# Mutations at the interface of a nanobody and an NYN domain protein

An aspartate on a helix, one turn from an exposed phenylalanine, set a negative charge beside the hydrophobic part of the site. The target was an NYN domain-containing protein from Camelineae, possibly a single domain of it, and the binder was a 115-residue nanobody.

Target sequence: MLLGGVPTGVFWDTVDCKISDDRSVAEVTQNIKKKLTEVGIDGTDVVSIRAYGDDDDDGKDHDFNSAGVSFTHSPAGERDARHDQIFSDVFSWVKENPAPANLVLFMDMGDPTDEFESIVIYLLMKSNYRYLLGLELP

Starting nanobody sequence: QVQLVESGGALVQPGGSLRLSCAASGFTSEPLYSRWYRQAPGKEREWVAGMVYRNGKTSYEDSVKGRFTISRDDARNTVYLQMNSLKPEDTAVYYCNVFSMNSYWGQGTQVTVSS

A model of the two together, with the target as the first chain:
């Protein structure tokens, strides 16, 4: 359960959790913020939204930046490298945002290699961080 | 500075065995997990095996289950991949990967399984 009144960081794997062709980055970003409001997270407490993708297409960075979302690229086909980058950035984020704080992760952790990533989540919970793990974008 | 060095790759006949080593140095705290990957010519790098440092839990890609074993020697800061019953399709460059706040990779060691 997420905690109101503390910083919230959103980390979004755009390969695992793709935007359907009929929706824009801006629409999905707004829906993420709306979902967070529904669970008690004020929009001003969302201090960052970071997105992670495979390749850099013309206009892709622009779409994310226009929606206030930073975008980081990883080599195509390197799912574990992208996930490692997400968790490396989570560790950096928690240094800047001491507990209690919330982590909202949009990523697929159903692959056998994801057992190792669940240990990172467990350690963060023991340090009084709250999290939401989502596979489907609102 | 973190450094990972793989060794033990060789040419072996089908049905043979090899043990790969990944010597780690420069870590300031215990890593969270380690993994072995492999890459055959013209193919994407694929995950082979992994191990969680804290509790020693291991997992394996289906095609290597029962043949490969990941392990470690904490005193030597070394991760191993024991490979038994080797097949020609195991031919690849094998890479060690260790995660501890960041992801670190070794240079790779060549394994060739051929008559």
């Amino acid at each position: 359960m997420l905690l109101g009144g503390v910083p919230t960081g959103v980390f979004w794997d755009t390969v695992d959790c793709k935007i359907s062709d009929d929706r824009s980055v801006a629409e999905v970003t707004q829906n993420i913020k709306k979902k967070l409001t529904e669970v008690g997270i004020d929009g001003t407490d969302v201090v960052s939204i970071r997105a992670y993708g495979d390749d850099d297409d013309d206009g892709k960075d622009h779409d994310f930046n226009s929606a206030g979302v930073s975008f980081t690229h990883s080599p195509a086909g390197e799912r574990d490298a992208r996930h490692d980058q997400i968790f490396s950035d989570v560790f950096s984020w928690v240094k800047e945002n001491p507990a209690p704080a919330n982590l909202v992760l949009f990523m697929d952790m159903g692959d056998p290699t994801d057992e190792f990533e669940s240990i990172v989540i467990y350690l963060l919970m023991k340090s009084n961080y709250r999290y939401l793990l989502g596979l489907e974008l609102p | 500075q973190v450094q990972l060095v793989e060794s033990g790759g060789a040419l072996v006949q089908p049905g043979g065995s090899l043990r790969l080593s990944c010597a780690a140095s420069g870590f300031t705290s215990e890593p969270l997990y380690s993994r072995w990957y492999r890459q055959a010519p013209g193919k994407e790098r694929e995950w082979v095996a992994g191990m969680v440092y804290r509790n020693g839990k291991t997992s394996y890609e289906d095609s290597v289950k029962g043949r490969f074993t990941i392990s470690r020697d904490d005193a030597r800061n070394t991760v191993y991949l024991q490979m038994n019953s080797l097949k020609p399709e195991d031919t690849a460059v094998y890479y060690c990967n260790v995660f501890s706040m960041n992801s670190y990779w070794g240079q790779g060691t060549q394994v060739t399984v051929s008559s």

That aspartate, Asp84, shared a helical stretch of the target with Phe87 and Phe91, while a second stretch ran from Asp114 to Lys126. Numbering is sequential along each chain and follows no antibody scheme. All structures here were modelled, and every effect on binding is a prediction drawn from them.

## CDR1 and CDR2 positions

Round 1 introduced Y33N into the starting design and was predicted to give a looser binder. A small amide replaced an aromatic ring in CDR1. Neither sequence could be placed reliably on the target, so contacts could not explain the difference. The starting design remained the running best.

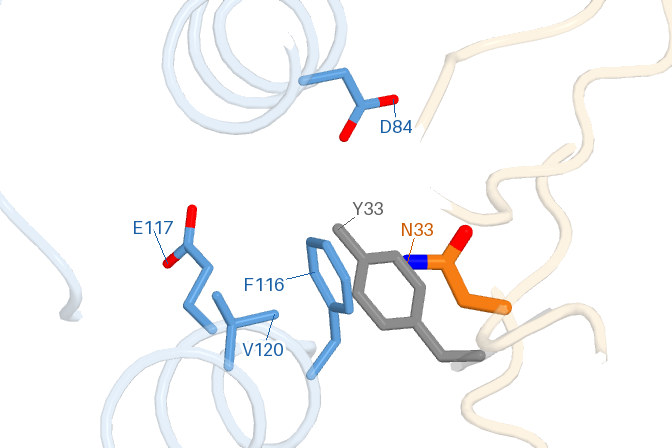
Y33N near target Asp84, Phe116, Glu117 and Val120, with the old side chain gray, the new one orange and target residues blue. Dashes in these pictures mark polar contacts in a single prediction; only those that persist from model to model count as bonds in the text.

In round 2, S59V was expected to strengthen binding. The model now had a well-defined pose, in which the binder's Val59, in CDR2, rested against target Glu115 and Phe116. A branched, nonpolar side chain plausibly covered this surface better than serine could. The variant became the running best.

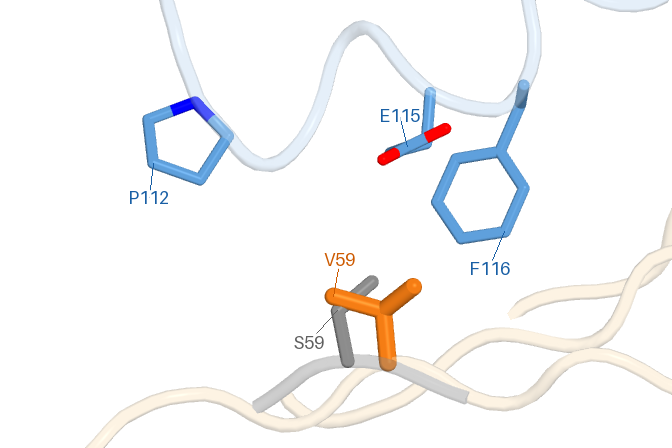
S59V with target Pro112, Glu115 and Phe116.

Following R54I and V59S in round 3, the target was predicted to be bound far worse than by the running best. The binder's Arg54, also in CDR2, had lain against target Tyr122 and Leu123, with its positive charge close to that of Lys126. Isoleucine removed that charge, but the variant also gave up Val59 and had no dependable pose. The two effects could not be separated.

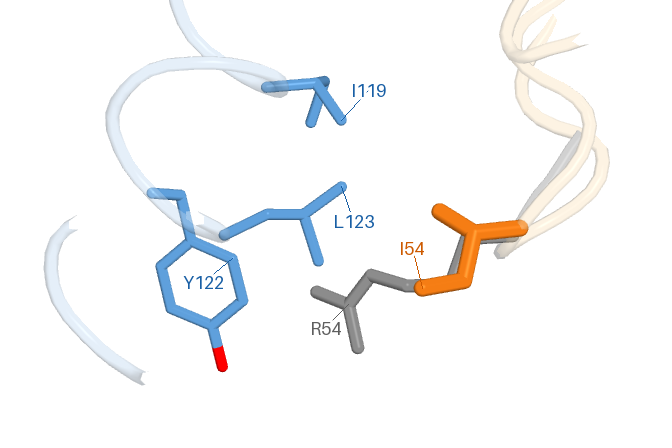
R54I with target Ile119, Tyr122 and Leu123.

Round 4 tested R54Y alone and gave a much looser predicted binder. Tyrosine might have seemed suited to target Tyr122 and Leu123, yet no convincing complex formed even with Val59 present. Relieving the likely repulsion from Lys126 was not enough in this background, and the contacts did not show why.

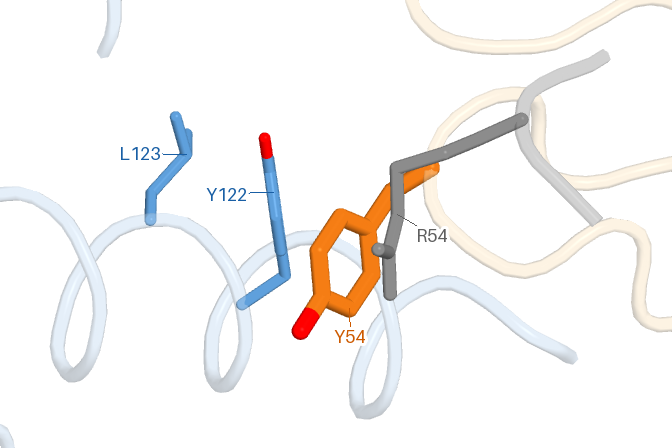
R54Y with target Tyr122 and Leu123.

## Around the target's Asp84 and Phe116

In round 5, R35S with N102D was expected to weaken binding greatly. The binder's Arg35, in CDR1, had formed a salt bridge with target Asp84 and touched Phe116, while Asn102, in CDR3, had hydrogen-bonded to target Ser88. The pair removed a positive charge and added a negative one facing an acidic site. Either change could have cost the variant its defined pose.

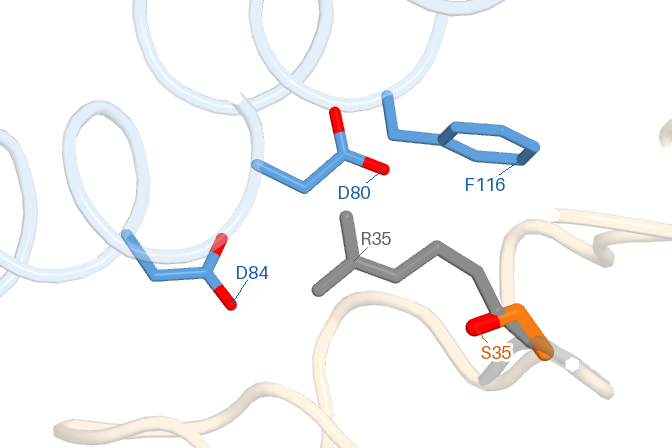
R35S laid onto the earlier design's pose, with target Asp80, Asp84 and Phe116.

After Y33F and R35T in round 6, the modelled binding was far poorer than that of the running best. The binder's Tyr33 and Arg35 had both contacted target Phe116, and both had made polar links to Asp84. Phenylalanine lacks the hydroxyl and threonine lacks the charge, so the pair removed both links at once. No reliable pose remained.

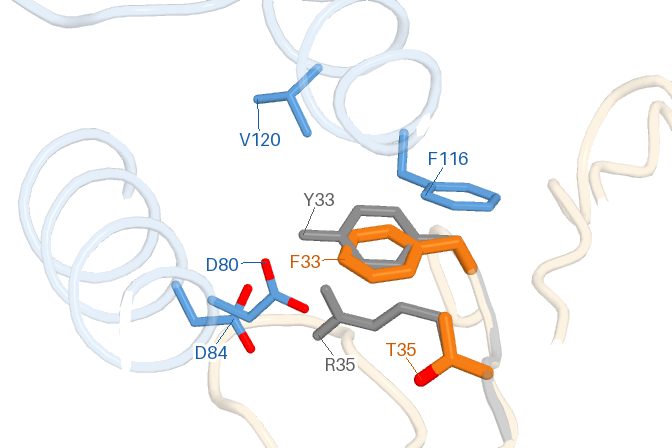
Y33F and R35T laid onto the earlier design's pose, with target Asp80, Asp84, Phe116 and Val120.

Round 7 combined L32D and G50N, for a binder predicted to be much looser. The binder's Leu32, in CDR1, had nestled against target Phe91 and Leu123, whereas Gly50, in CDR2, had only grazed Phe116. A carboxylate is costly to bury among hydrophobic groups, and asparagine may have crowded the space left by glycine. The variant could not be placed with confidence, and neither mutation was isolated.

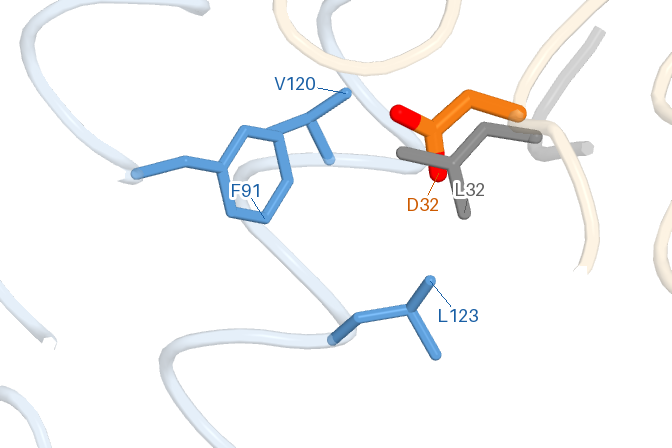
L32D laid onto the earlier design's pose, with target Phe91, Val120 and Leu123.

In round 8, R35K was expected to weaken binding sharply. Lysine preserved the charge, yet the model no longer settled on a pose. This suggested that the binder's salt bridge to target Asp84 depended on arginine's reach and its flat guanidinium group, which can donate several hydrogen bonds. The S59V design remained the running best.

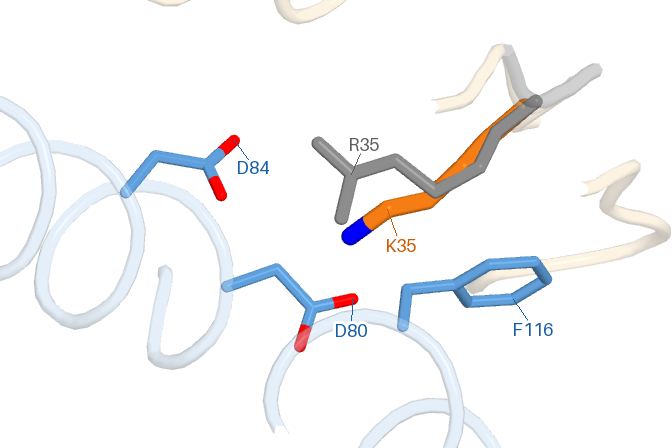
R35K with target Asp80, Asp84 and Phe116.

## Along the target helix from Asp114

Following Y33F and R54P in round 9, the target was predicted to be bound better than by the running best. The binder's Phe33 stayed against target Phe116 but lost the hydrogen bond to Asp84. Pro54 contacted target Ile119 instead of Tyr122 and Leu123 and brought no charge near Lys126, while binder Val52 gained contact with target Glu115.

Both mutations were carried forward, and neither could be credited alone. The hydroxyl at binder position 33 was dispensable here, which pointed to R35T as the likelier cause of the loss in round 6.

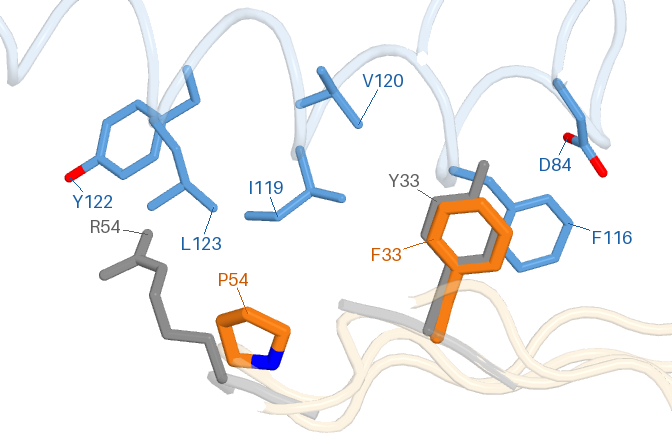
Y33F and R54P with target Asp84, Phe116, Ile119, Val120, Tyr122 and Leu123.

Round 10 brought P54Y and V59T, and the binder was predicted to be far tighter. The pose shifted. The binder's Tyr54 hydrogen-bonded to target Glu117 and lay across Ser118 and Ile121, a mixed surface suited to a ring with a polar tip. Thr59 met target Pro112, whereas Val59 had touched Phe116. Binder Leu32 moved from target Phe91 and Leu123 to Ser118, Ile119 and Tyr122, and Phe33 left Phe116.

This pair entered the running best. Tyrosine at position 54 had fared badly in round 4, alongside Tyr33 and Val59, so its value apparently depended on the rest of the binder and on the pose.

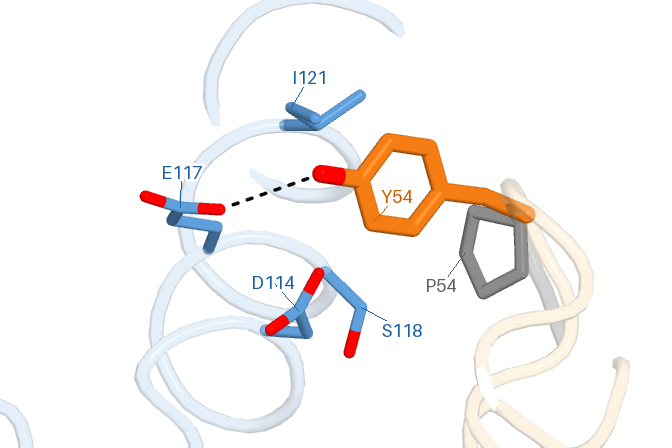
P54Y with target Asp114, Glu117, Ser118 and Ile121, the old binder laid onto the new pose.

In round 11, S29D with Y54F was expected to weaken binding greatly. The binder's Ser29, in CDR1, had only brushed target Tyr122, whereas Tyr54 had supplied the hydrogen bond to Glu117. Removing that hydroxyl could explain why no clear pose emerged, although the added negative charge could also have contributed.

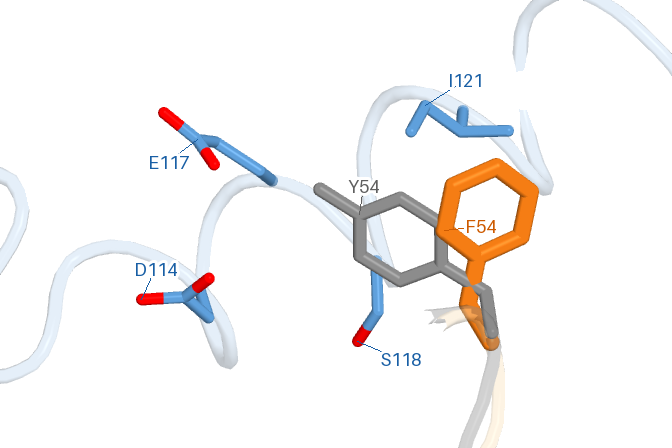
Y54F laid onto the earlier design's pose, with target Asp114, Glu117, Ser118 and Ile121.

## Contacts of the three CDR loops

With T59F and N102S in round 12, the target was predicted to be held far less well than by the running best. The binder's Thr59 had fitted against target Pro112, where a phenyl ring may have been too bulky. Serine at binder position 102 may have been too short to keep asparagine's hydrogen bond to target Ser88. The resulting pose was too uncertain to distinguish these possibilities.

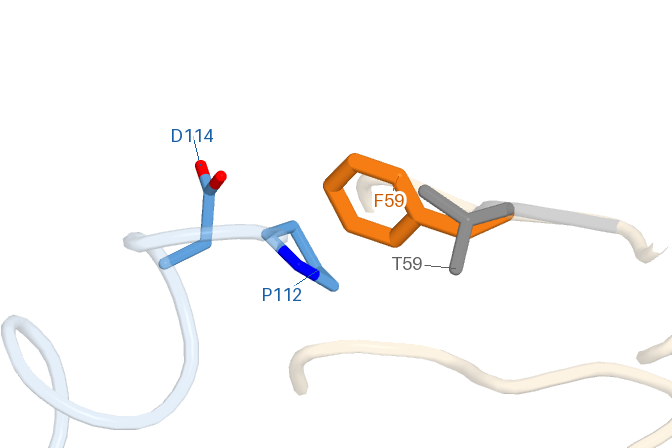
T59F laid onto the earlier design's pose, with target Pro112 and Asp114.

Round 13 tested F33D and yielded a much looser predicted binder. The binder's Phe33 had packed against target Glu115 and Ile119, and the variant had no dependable pose. Aspartate presumably sacrificed that packing while placing like charges together. Together with the poorer result for asparagine in round 1, this suggested a preference for an aromatic ring.

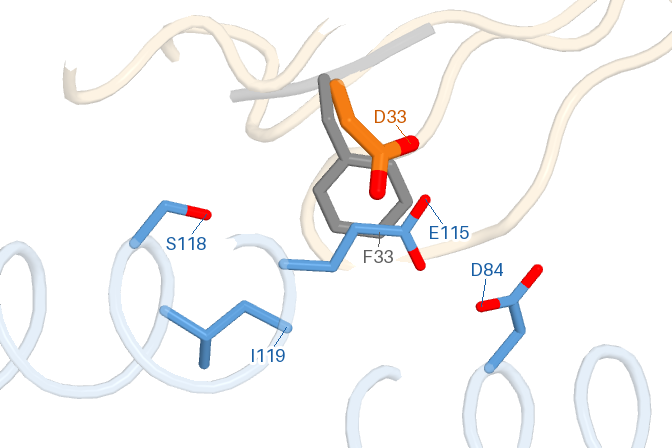
F33D laid onto the earlier design's pose, with target Asp84, Glu115, Ser118 and Ile119.

In round 14, N102Y with S103K was expected to weaken binding severely. In CDR3, the binder's Asn102 had hydrogen-bonded to target Ser88, and Ser103 had sat against target Asp84 and hydrogen-bonded to it. Although lysine offered a complementary charge, no convincing complex resulted. Either larger side chain may have disrupted these short-range contacts.

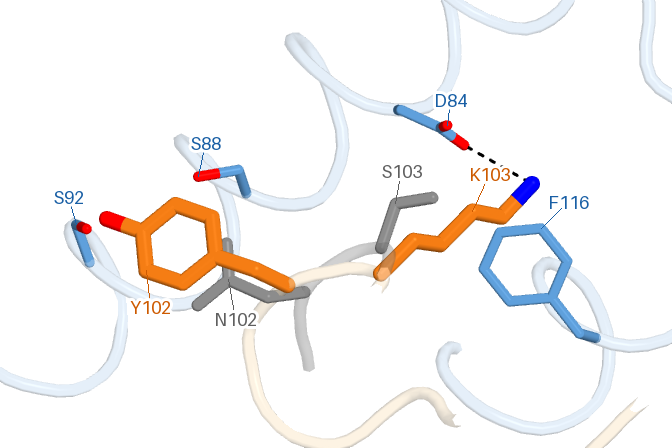
N102Y and S103K with target Asp84, Ser88, Ser92 and Phe116.

## CDR1 against the two target helices

Following L32W in round 15, the modelled binding was far worse than that of the running best. The binder's Leu32 had contacted target Ser118, Ile119 and Tyr122. Tryptophan kept Ile119 and reached Phe91 but lost the other two, and binder Thr59 parted from target Pro112. The large indole appeared to disturb how the nanobody sat.

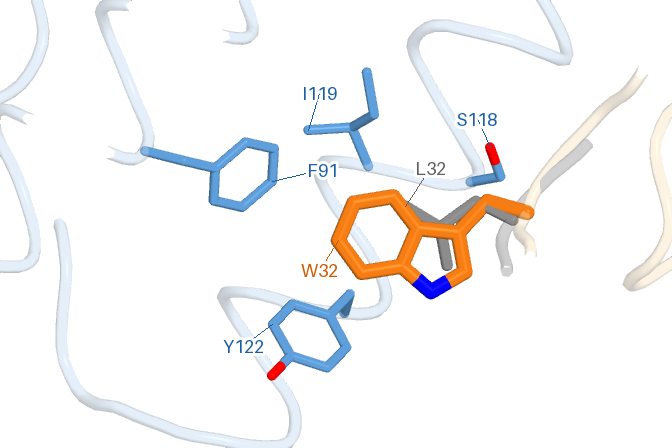
L32W with target Phe91, Ser118, Ile119 and Tyr122.

Round 16 tested L32F, again giving a looser predicted binder, though by less than tryptophan. Phenylalanine retained leucine's partners and added target Phe91. However, binder Phe33 lost target Ile119, and Thr59 lost Pro112. The extra local contact seemed to come at the expense of fit elsewhere.

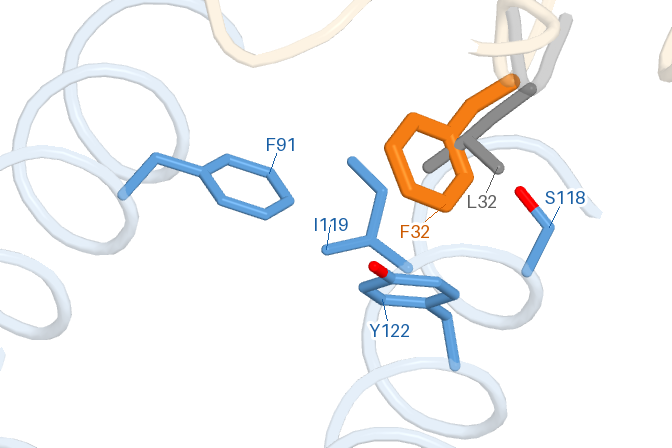
L32F with target Phe91, Ser118, Ile119 and Tyr122.

In round 17, L32M with R35K was expected to weaken binding greatly. In the running best, the binder's Arg35 touched target Asp80 and formed salt bridges with Asp84 and Glu115, while Leu32 lay against Ser118, Ile119 and Tyr122. The variant had no reliable pose. Round 8 made lysine the likelier cause, but methionine was not tested alone.

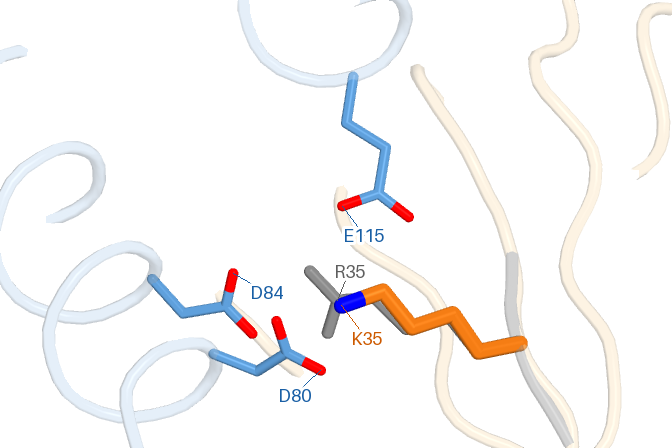
R35K laid onto the earlier design's pose, with target Asp80, Asp84 and Glu115.

## The interface as a whole

The best design overall came from round 10. It differed from the start by Y33F, R54Y and S59T, had a confidently modelled interface and was predicted to bind far better.

Final nanobody sequence: QVQLVESGGALVQPGGSLRLSCAASGFTSEPLFSRWYRQAPGKEREWVAGMVYYNGKTTYEDSVKGRFTISRDDARNTVYLQMNSLKPEDTAVYYCNVFSMNSYWGQGTQVTVSS

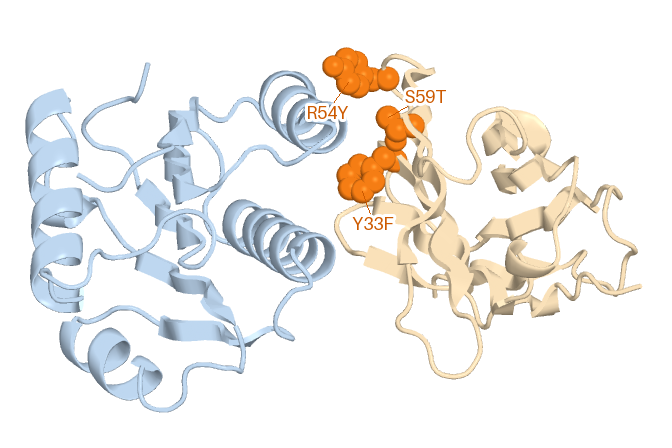
The whole final complex, with the target pale blue, the binder pale orange and side chains that differ from the start as orange spheres.

The predictions favored a binder that answered the target's acidic residues with well-placed partners. Binder Arg35 bridged target Asp84 and Glu115, and every variant replacing it fared far worse. Binder Tyr54 reached Glu117, while the compact Asn102 and Ser103 hydrogen-bonded to Ser88 and Asp84, although these CDR3 residues were only changed in pairs. Further polar links, never tested by mutation, joined binder Tyr37 to Asp80, Arg45 to Glu78, and Asn55 and Lys57 to Asp114.

On the hydrophobic surface, the models favored leucine at binder position 32 and phenylalanine at 33, both against target Ile119, with a small branched residue at 59 beside Pro112. The binder's unmutated Phe99 and Met101 covered target Phe91, also reaching Phe87 and Tyr122, respectively.

The predictions argued against lysine in place of binder Arg35, aromatic bulk at position 32 and a small polar or acidic residue at 33. Less certainly, because the evidence came from paired mutations, they disfavored new acidic residues at 29, 32 and 102, large side chains at 59, 102 and 103, and loss of the Tyr54 hydroxyl.